# Replacing residues in a minibinder against a gene transfer agent protein

The starting design was a helical, 80-residue minibinder set against a gene transfer agent family protein from Alphaproteobacteria. All structures and outcomes described here were predicted by computation, and none was measured.

Target sequence: MSTTHREFFGDAERDFRLTPKLIGELERLTDAGIGALCKRLFAGDFSHKDICETVRLGLIGGGEDPQSAANLVAVYASDAPLARVYPTAVSILEAAWFGVDEETEEAAE

Starting binder: SDEGLTPGERNALRVINTMLRRDYARFKKAMARGYSRRHVERALDRIRVKRAVFLDMMPDSLQEAINAVADRWERKVLAV

A model of the two together, with the target as the first chain:
Amino acid sequence: MSTTHREFFGDAERDFRLTPKLIGELERLTDAGIGALCKRLFAGDFSHKDICETVRLGLIGGGEDPQSAANLVAVYASDAPLARVYPTAVSILEAAWFGVDEETEEAAE
Amino acid sequence: SDEGLTPGERNALRVINTMLRRDYARFKKAMARGYSRRHVERALDRIRVKRAVFLDMMPDSLQEAINAVADRWERKVLAV
């Protein structure tokens, strides 16, 4: 079970992960507990900042250095249509909340 | 249906539907591939936990709609 979301973003396949430290940072930046943020983002009550910070911090947790993550968001998210970026933010939060079950072992039962 | 829902409620329902559709499709593939009973039961349990979280997280106005969406997908994958 992983909390890493992976998708093509901008010009490459990229990993997004909200580590515990990054969840704390996201809560501070959006002024909401992670549960409240998820609720409003899924319900469509999000701000532009909610989306962009989720994506930016996800990139950092996925391995991008902070400057690179900021540049990727500036180029591919901040000025992009919301319909294009919102599903990415949702997927990042889904992975953090529920995990990603990318592999299932066959078991002899 | 989404009749009488606010735009935000319709959006939440769309997001939930997309997630559940994907999760149940993955569950159906696991059943078809003959994964162990334990794996299949865990996969279904994870979906039902996610459903329960949505029911708790979302406004009361969405309760019937979320249940309808989840029941529809579950019936579809459990039907022969």
């Amino acid at each position: 079970m992983s909390t890493t979301h992976r998708e093509f973003f901008g010009d490459a396949e990229r990993d997004f992960r909200l580590t515990p430290k990054l969840i704390g940072e996201l809560e501070r930046l959006t002024d909401a507990g992670i549960g409240a943020l998820c609720k409003r983002l899924f319900a469509g009550d999000f701000s532009h900042k909610d989306i962009c910070e989720t994506v930016r911090l996800g990139l950092i947790g996925g391995g991008e250095d902070p400057q690179s993550a900021a540049n990727l968001v500036a180029v591919y998210a901040s000025d992009a249509p919301l319909a294009r970026v919102y599903p990415t933010a949702v997927s990042i939060l889904e992975a953090a909340w529920f995990g990603v079950d990318e592999e299932t072992e066959e078991a002899a039962e | 249906s989404d009749e009488g829902l606010t735009p935000g409620e319709r959006n939440a329902l769309r997001v939930i539907n997309t997630m559940l559709r994907r999760d149940y499709a993955r569950f159906k593939k696991a059943m078809a591939r003959g994964y162990s009973r334990r794996h299949v039961e865990r996969a279904l349990d994870r979906i039902r936990v996610k459903r329960a979280v949505f029911l708790d997280m979302m406004p009361d106005s969405l309760q019937e709609a979320i249940n309808a969406v989840a029941d529809r997908w579950e019936r579809k994958v459990l039907a022969v």

Two binder helices faced the target. On the first, Asn11 and Val15 met target Tyr86, while Met19 lay against target Phe42 and Glu94. On the second, Val53, Phe54 and Met57 covered a largely nonpolar target patch containing Phe42, Trp97 and Phe98. Binder Arg22 and Lys50 formed salt bridges with target Glu94.

## Round 1: S36T

S36T was predicted to be neutral relative to the starting design, the initial baseline. The binder's loop serine had rested against target Glu109, whereas threonine made no lasting contact, suggesting that this interaction mattered little.

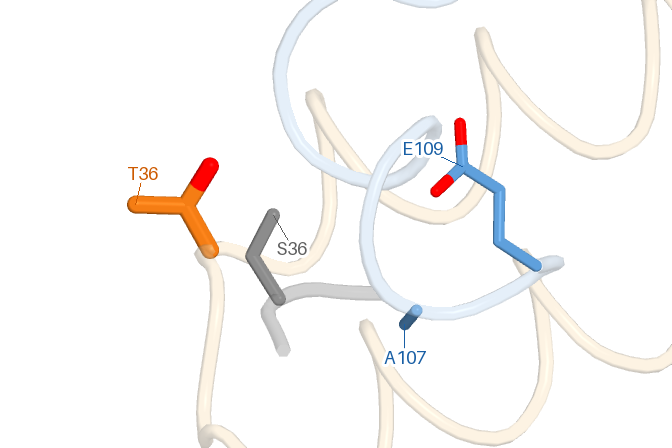
S36T near target Ala107 and Glu109, with the old side chain gray, the new one orange and target residues blue. Dashes in these pictures mark polar contacts in a single prediction; the text counts only contacts that most of the models share.

## Round 2: K50E

K50E ranked far worse than the baseline. Lysine had paired with target Glu94 and leaned on Phe98; with glutamate, the binder could not be placed reliably. The charge reversal probably turned attraction into repulsion.

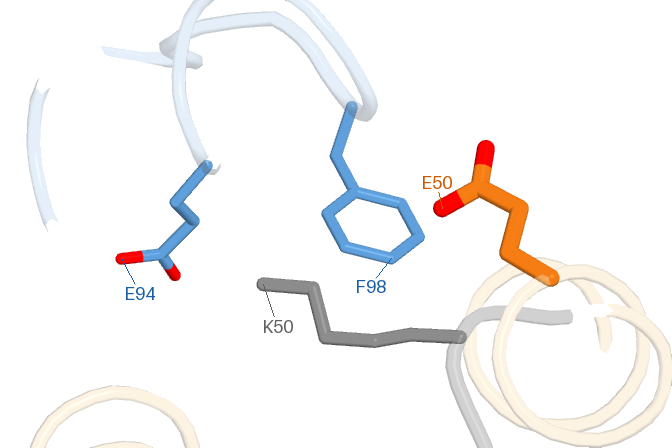
K50E laid onto the earlier design's pose, with target Glu94 and Phe98.

## Round 3: S36D

S36D left predicted binding about the same. The contact with target Glu109 disappeared, the pose shifted, and binder Arg46 gained packing against target Asp101. Ser36 stayed in the baseline.

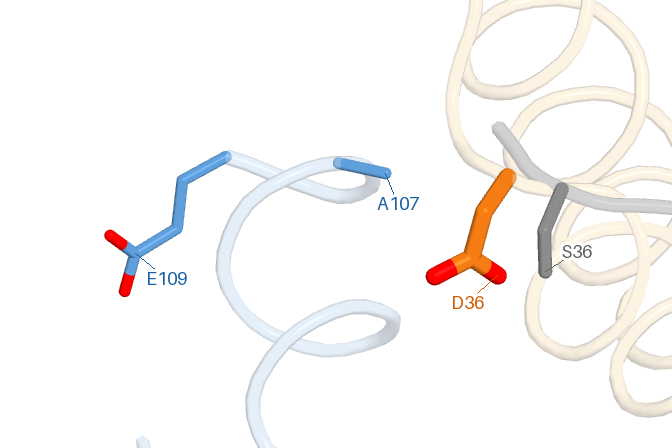
S36D with target Ala107 and Glu109.

## Round 4: N11Q

N11Q was predicted to be beneficial and became the baseline. Asparagine had hydrogen-bonded to target Tyr86. Glutamine, one methylene longer, reached the backbone of target Ala83 for a hydrogen bond and packed against both residues.

Binder Val15, Lys50 and Leu62 also gained packing against target Pro87, Glu94 and Ala43, respectively, so the benefit may have reflected a closer fit overall.

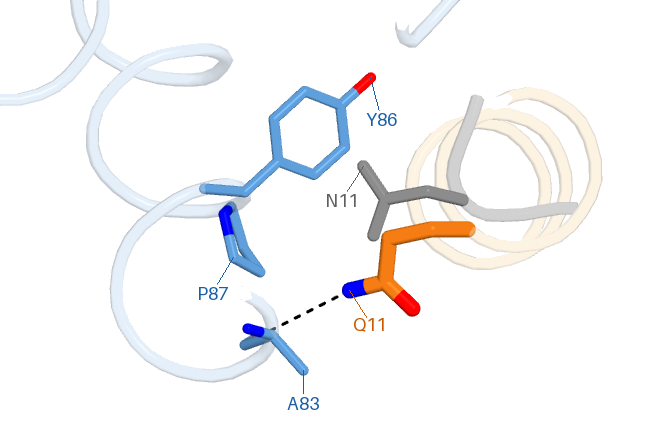
N11Q with target Ala83, Tyr86 and Pro87, the old binder laid onto the new pose.

## Round 5: F54Q

With F54Q, predicted binding was far weaker. The binder's phenylalanine had nestled against target Phe42 and Phe98, and the variant had no dependable pose. A polar amide was probably a poor substitute within this aromatic cluster.

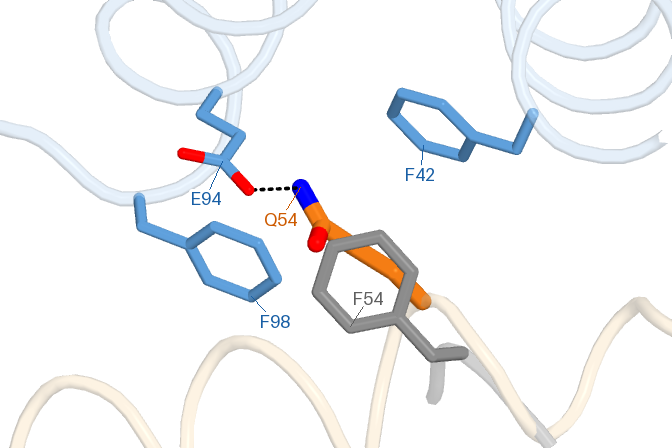
F54Q with target Phe42, Glu94 and Phe98.

## Round 6: Q11V

Q11V ranked worse than the baseline. Valine still touched target Tyr86 but lost both the packing and the hydrogen bond at Ala83, as expected of a shorter side chain with no polar group.

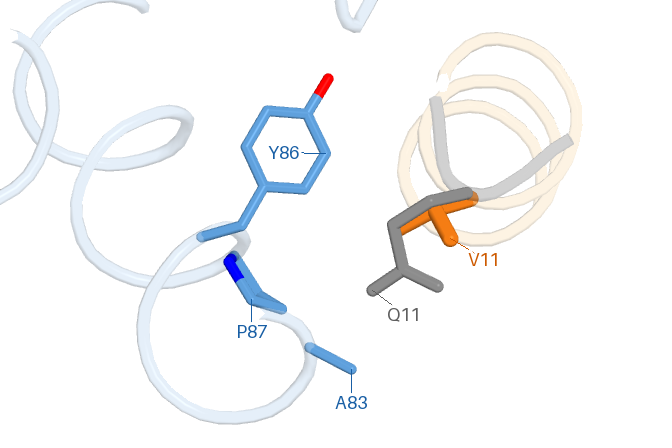
Q11V with target Ala83, Tyr86 and Pro87.

## Round 7: Q11Y

Q11Y was predicted to be strongly deleterious. Like glutamine, tyrosine hydrogen-bonded to the target's Ala83 backbone and packed against Ala83 and Tyr86. The contacts therefore did not explain the drop.

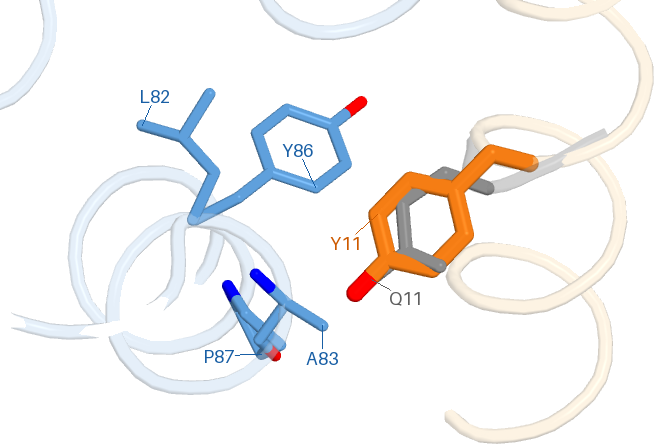
Q11Y with target Leu82, Ala83, Tyr86 and Pro87.

## Round 8: H39R

H39R, on the binder's second helix, ranked about level with the baseline and was not kept. Histidine had no stable partner on the target, and arginine only grazed target Glu103. Merely bringing opposite charges near each other apparently added little.

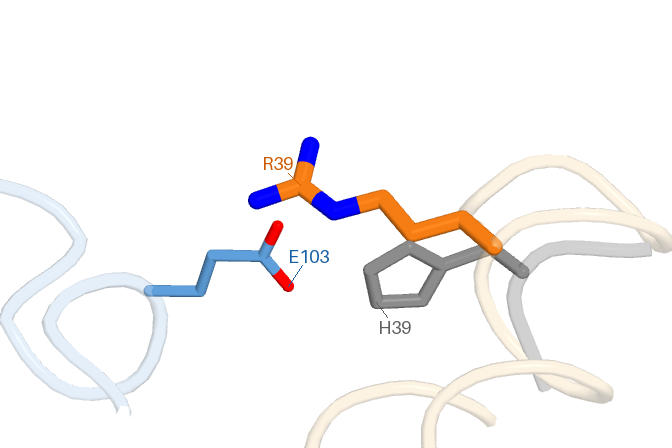
H39R with target Glu103.

## Round 9: K29N

The first-helix replacement K29N was predicted to be neutral and was set aside. Lysine had made no persistent contact, and asparagine only brushed target Ala107, consistent with a position outside the main interface.

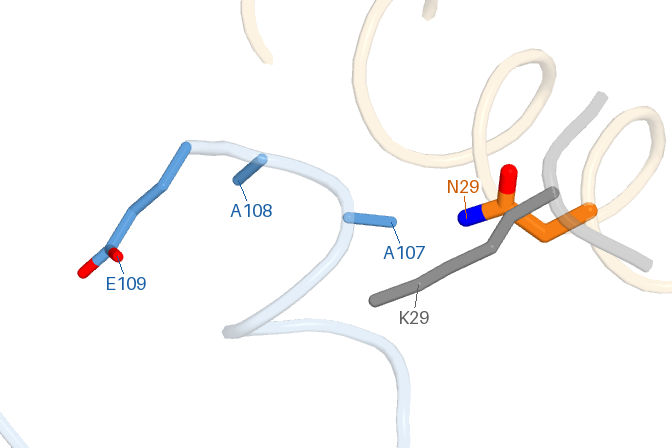
K29N with target Ala107, Ala108 and Glu109.

## Round 10: G8R

G8R made predicted binding much weaker. Glycine, on the binder's first helix, had lightly touched target Ala43 and Gly44. Arginine packed against target Asp45 and formed a salt bridge with it, but binder Gln11 lost its hydrogen bond to target Ala83, and binder Lys50 its packing against target Glu94. Accommodating the large side chain seemed to cost more than the new charge pair offered.

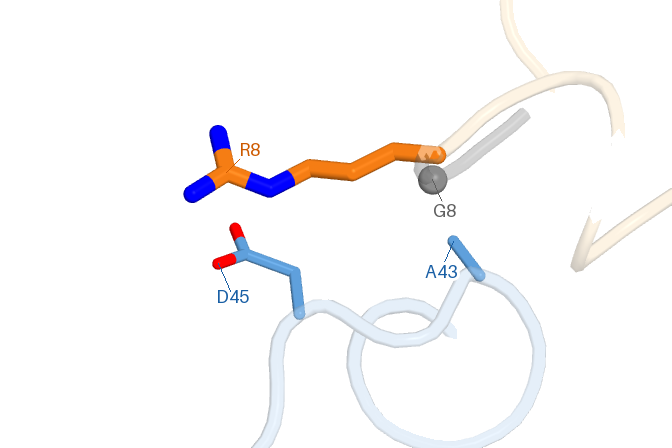
G8R with target Ala43 and Asp45, the old binder laid onto the new pose.

## Round 11: A12M

A12M ranked far worse. This first-helix alanine had sat against target Ala43, and with methionine no convincing arrangement of the complex emerged. There was probably too little room for the longer side chain.

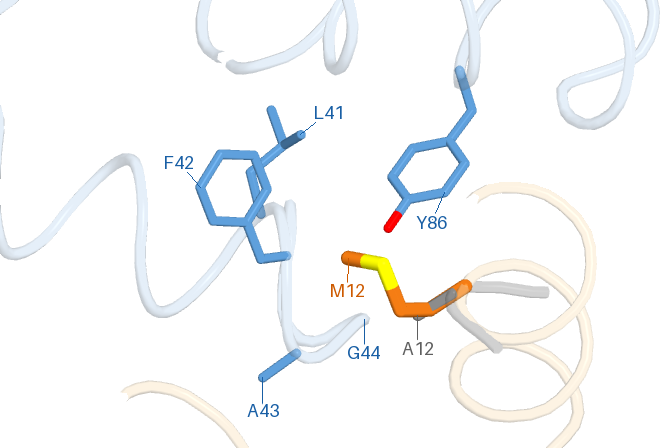
A12M with target Leu41, Phe42, Ala43, Gly44 and Tyr86.

## Round 12: M58S

Predicted binding was essentially unchanged by M58S, in the loop after the binder's second helix. Methionine had covered target Phe42 and Ala43, while serine held no steady contact.

The pose shifted: binder Gln11 left target Ala83 to pack against Ala43 and hydrogen-bond to Tyr86. Binder Val15 reached target Phe42, and binder Ala12 lost its packing against target Ala43. These gains and losses may have cancelled, and the baseline stood.

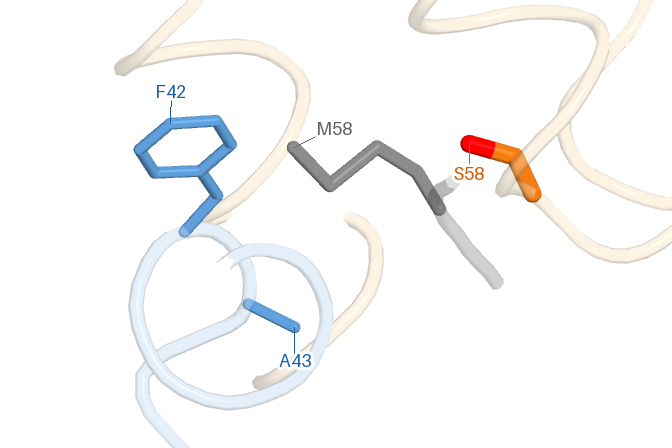
M58S with target Phe42 and Ala43.

## Round 13: F54H

F54H was predicted to be highly deleterious. Where phenylalanine had engaged target Phe42 and Phe98, histidine left the binder's placement uncertain. Its ring is aromatic but smaller and more polar, so this round and F54Q together suggested a need for hydrophobic bulk.

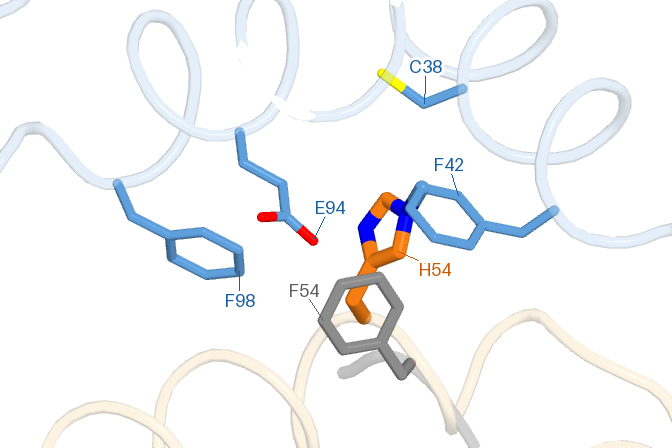
F54H with target Cys38, Phe42, Glu94 and Phe98.

## Round 14: M58F

M58F ranked better and joined N11Q in the baseline. Methionine had contacted target Phe42 and Ala43; phenylalanine lay against target Lys39 and Ala43, whose aliphatic carbons can offer a ring a nonpolar surface.

The pose shifted, with the same contact changes at binder Gln11, Ala12 and Val15 as in M58S. Since that replacement was neutral, the ring's own packing was the likelier source of the gain.

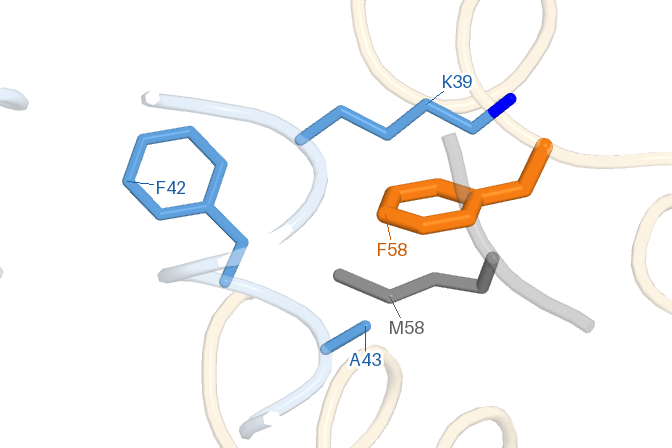
M58F with target Lys39, Phe42 and Ala43.

## Round 15: Q11L

Q11L weakened predicted binding. In this baseline, glutamine packed against target Ala43 and Tyr86 and hydrogen-bonded to the latter. Leucine retained only the Tyr86 packing, and binder Phe54 lost contact with target Phe98. As with valine, a nonpolar side chain appeared unable to do all that the amide did.

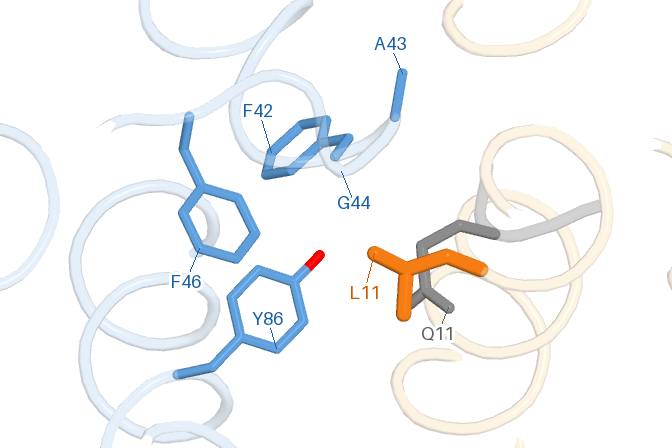
Q11L with target Phe42, Ala43, Gly44, Phe46 and Tyr86.

## Round 16: K50T

K50T ranked far worse than the baseline. Threonine preserved the packing against target Phe98 but gave up the salt bridge to Glu94. Binder Arg22 gained a bridge to that glutamate without rescuing the design. Together with K50E, this implied that position 50 needed a well-placed positive charge, and that simply avoiding a negative one was insufficient.

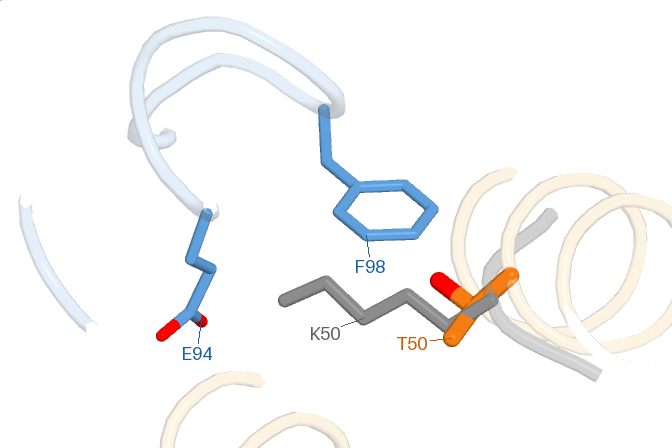
K50T with target Glu94 and Phe98.

## What this target wants from a binder

The best design carried N11Q and M58F. It ranked far better than the start, and its interface was predicted with confidence.

Final binder: SDEGLTPGERQALRVINTMLRRDYARFKKAMARGYSRRHVERALDRIRVKRAVFLDMFPDSLQEAINAVADRWERKVLAV

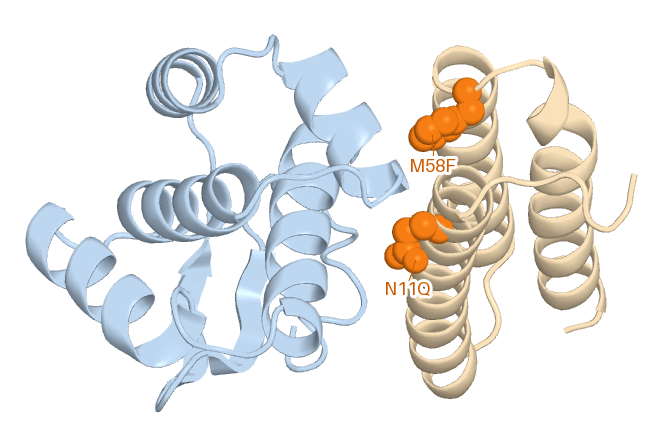
The final complex, with the target pale blue, the binder pale orange and the side chains changed by N11Q and M58F as orange spheres.

The predictions favored a hydrophobic core over target Phe42, Trp97 and Phe98, supplied by binder Val15, Met19, Val49, Val53, Phe54 and Met57. Of these, only Phe54 was varied, and it tolerated neither polar replacement. Beside the core, phenylalanine was the preferred side chain among those tried at binder position 58.

Among polar contacts, the predictions favored a long, positive side chain at binder position 50 to pair with target Glu94, and glutamine at binder position 11 to pack and hydrogen-bond near target Tyr86. Glutamine outranked shorter, nonpolar and aromatic alternatives alike.

They also favored keeping binder positions 8 and 12 small, while replacements at peripheral positions 29, 36 and 39 made little difference. The changes to avoid were adding bulk at those close approaches, putting polarity into the aromatic cluster, and removing the positive charge at position 50.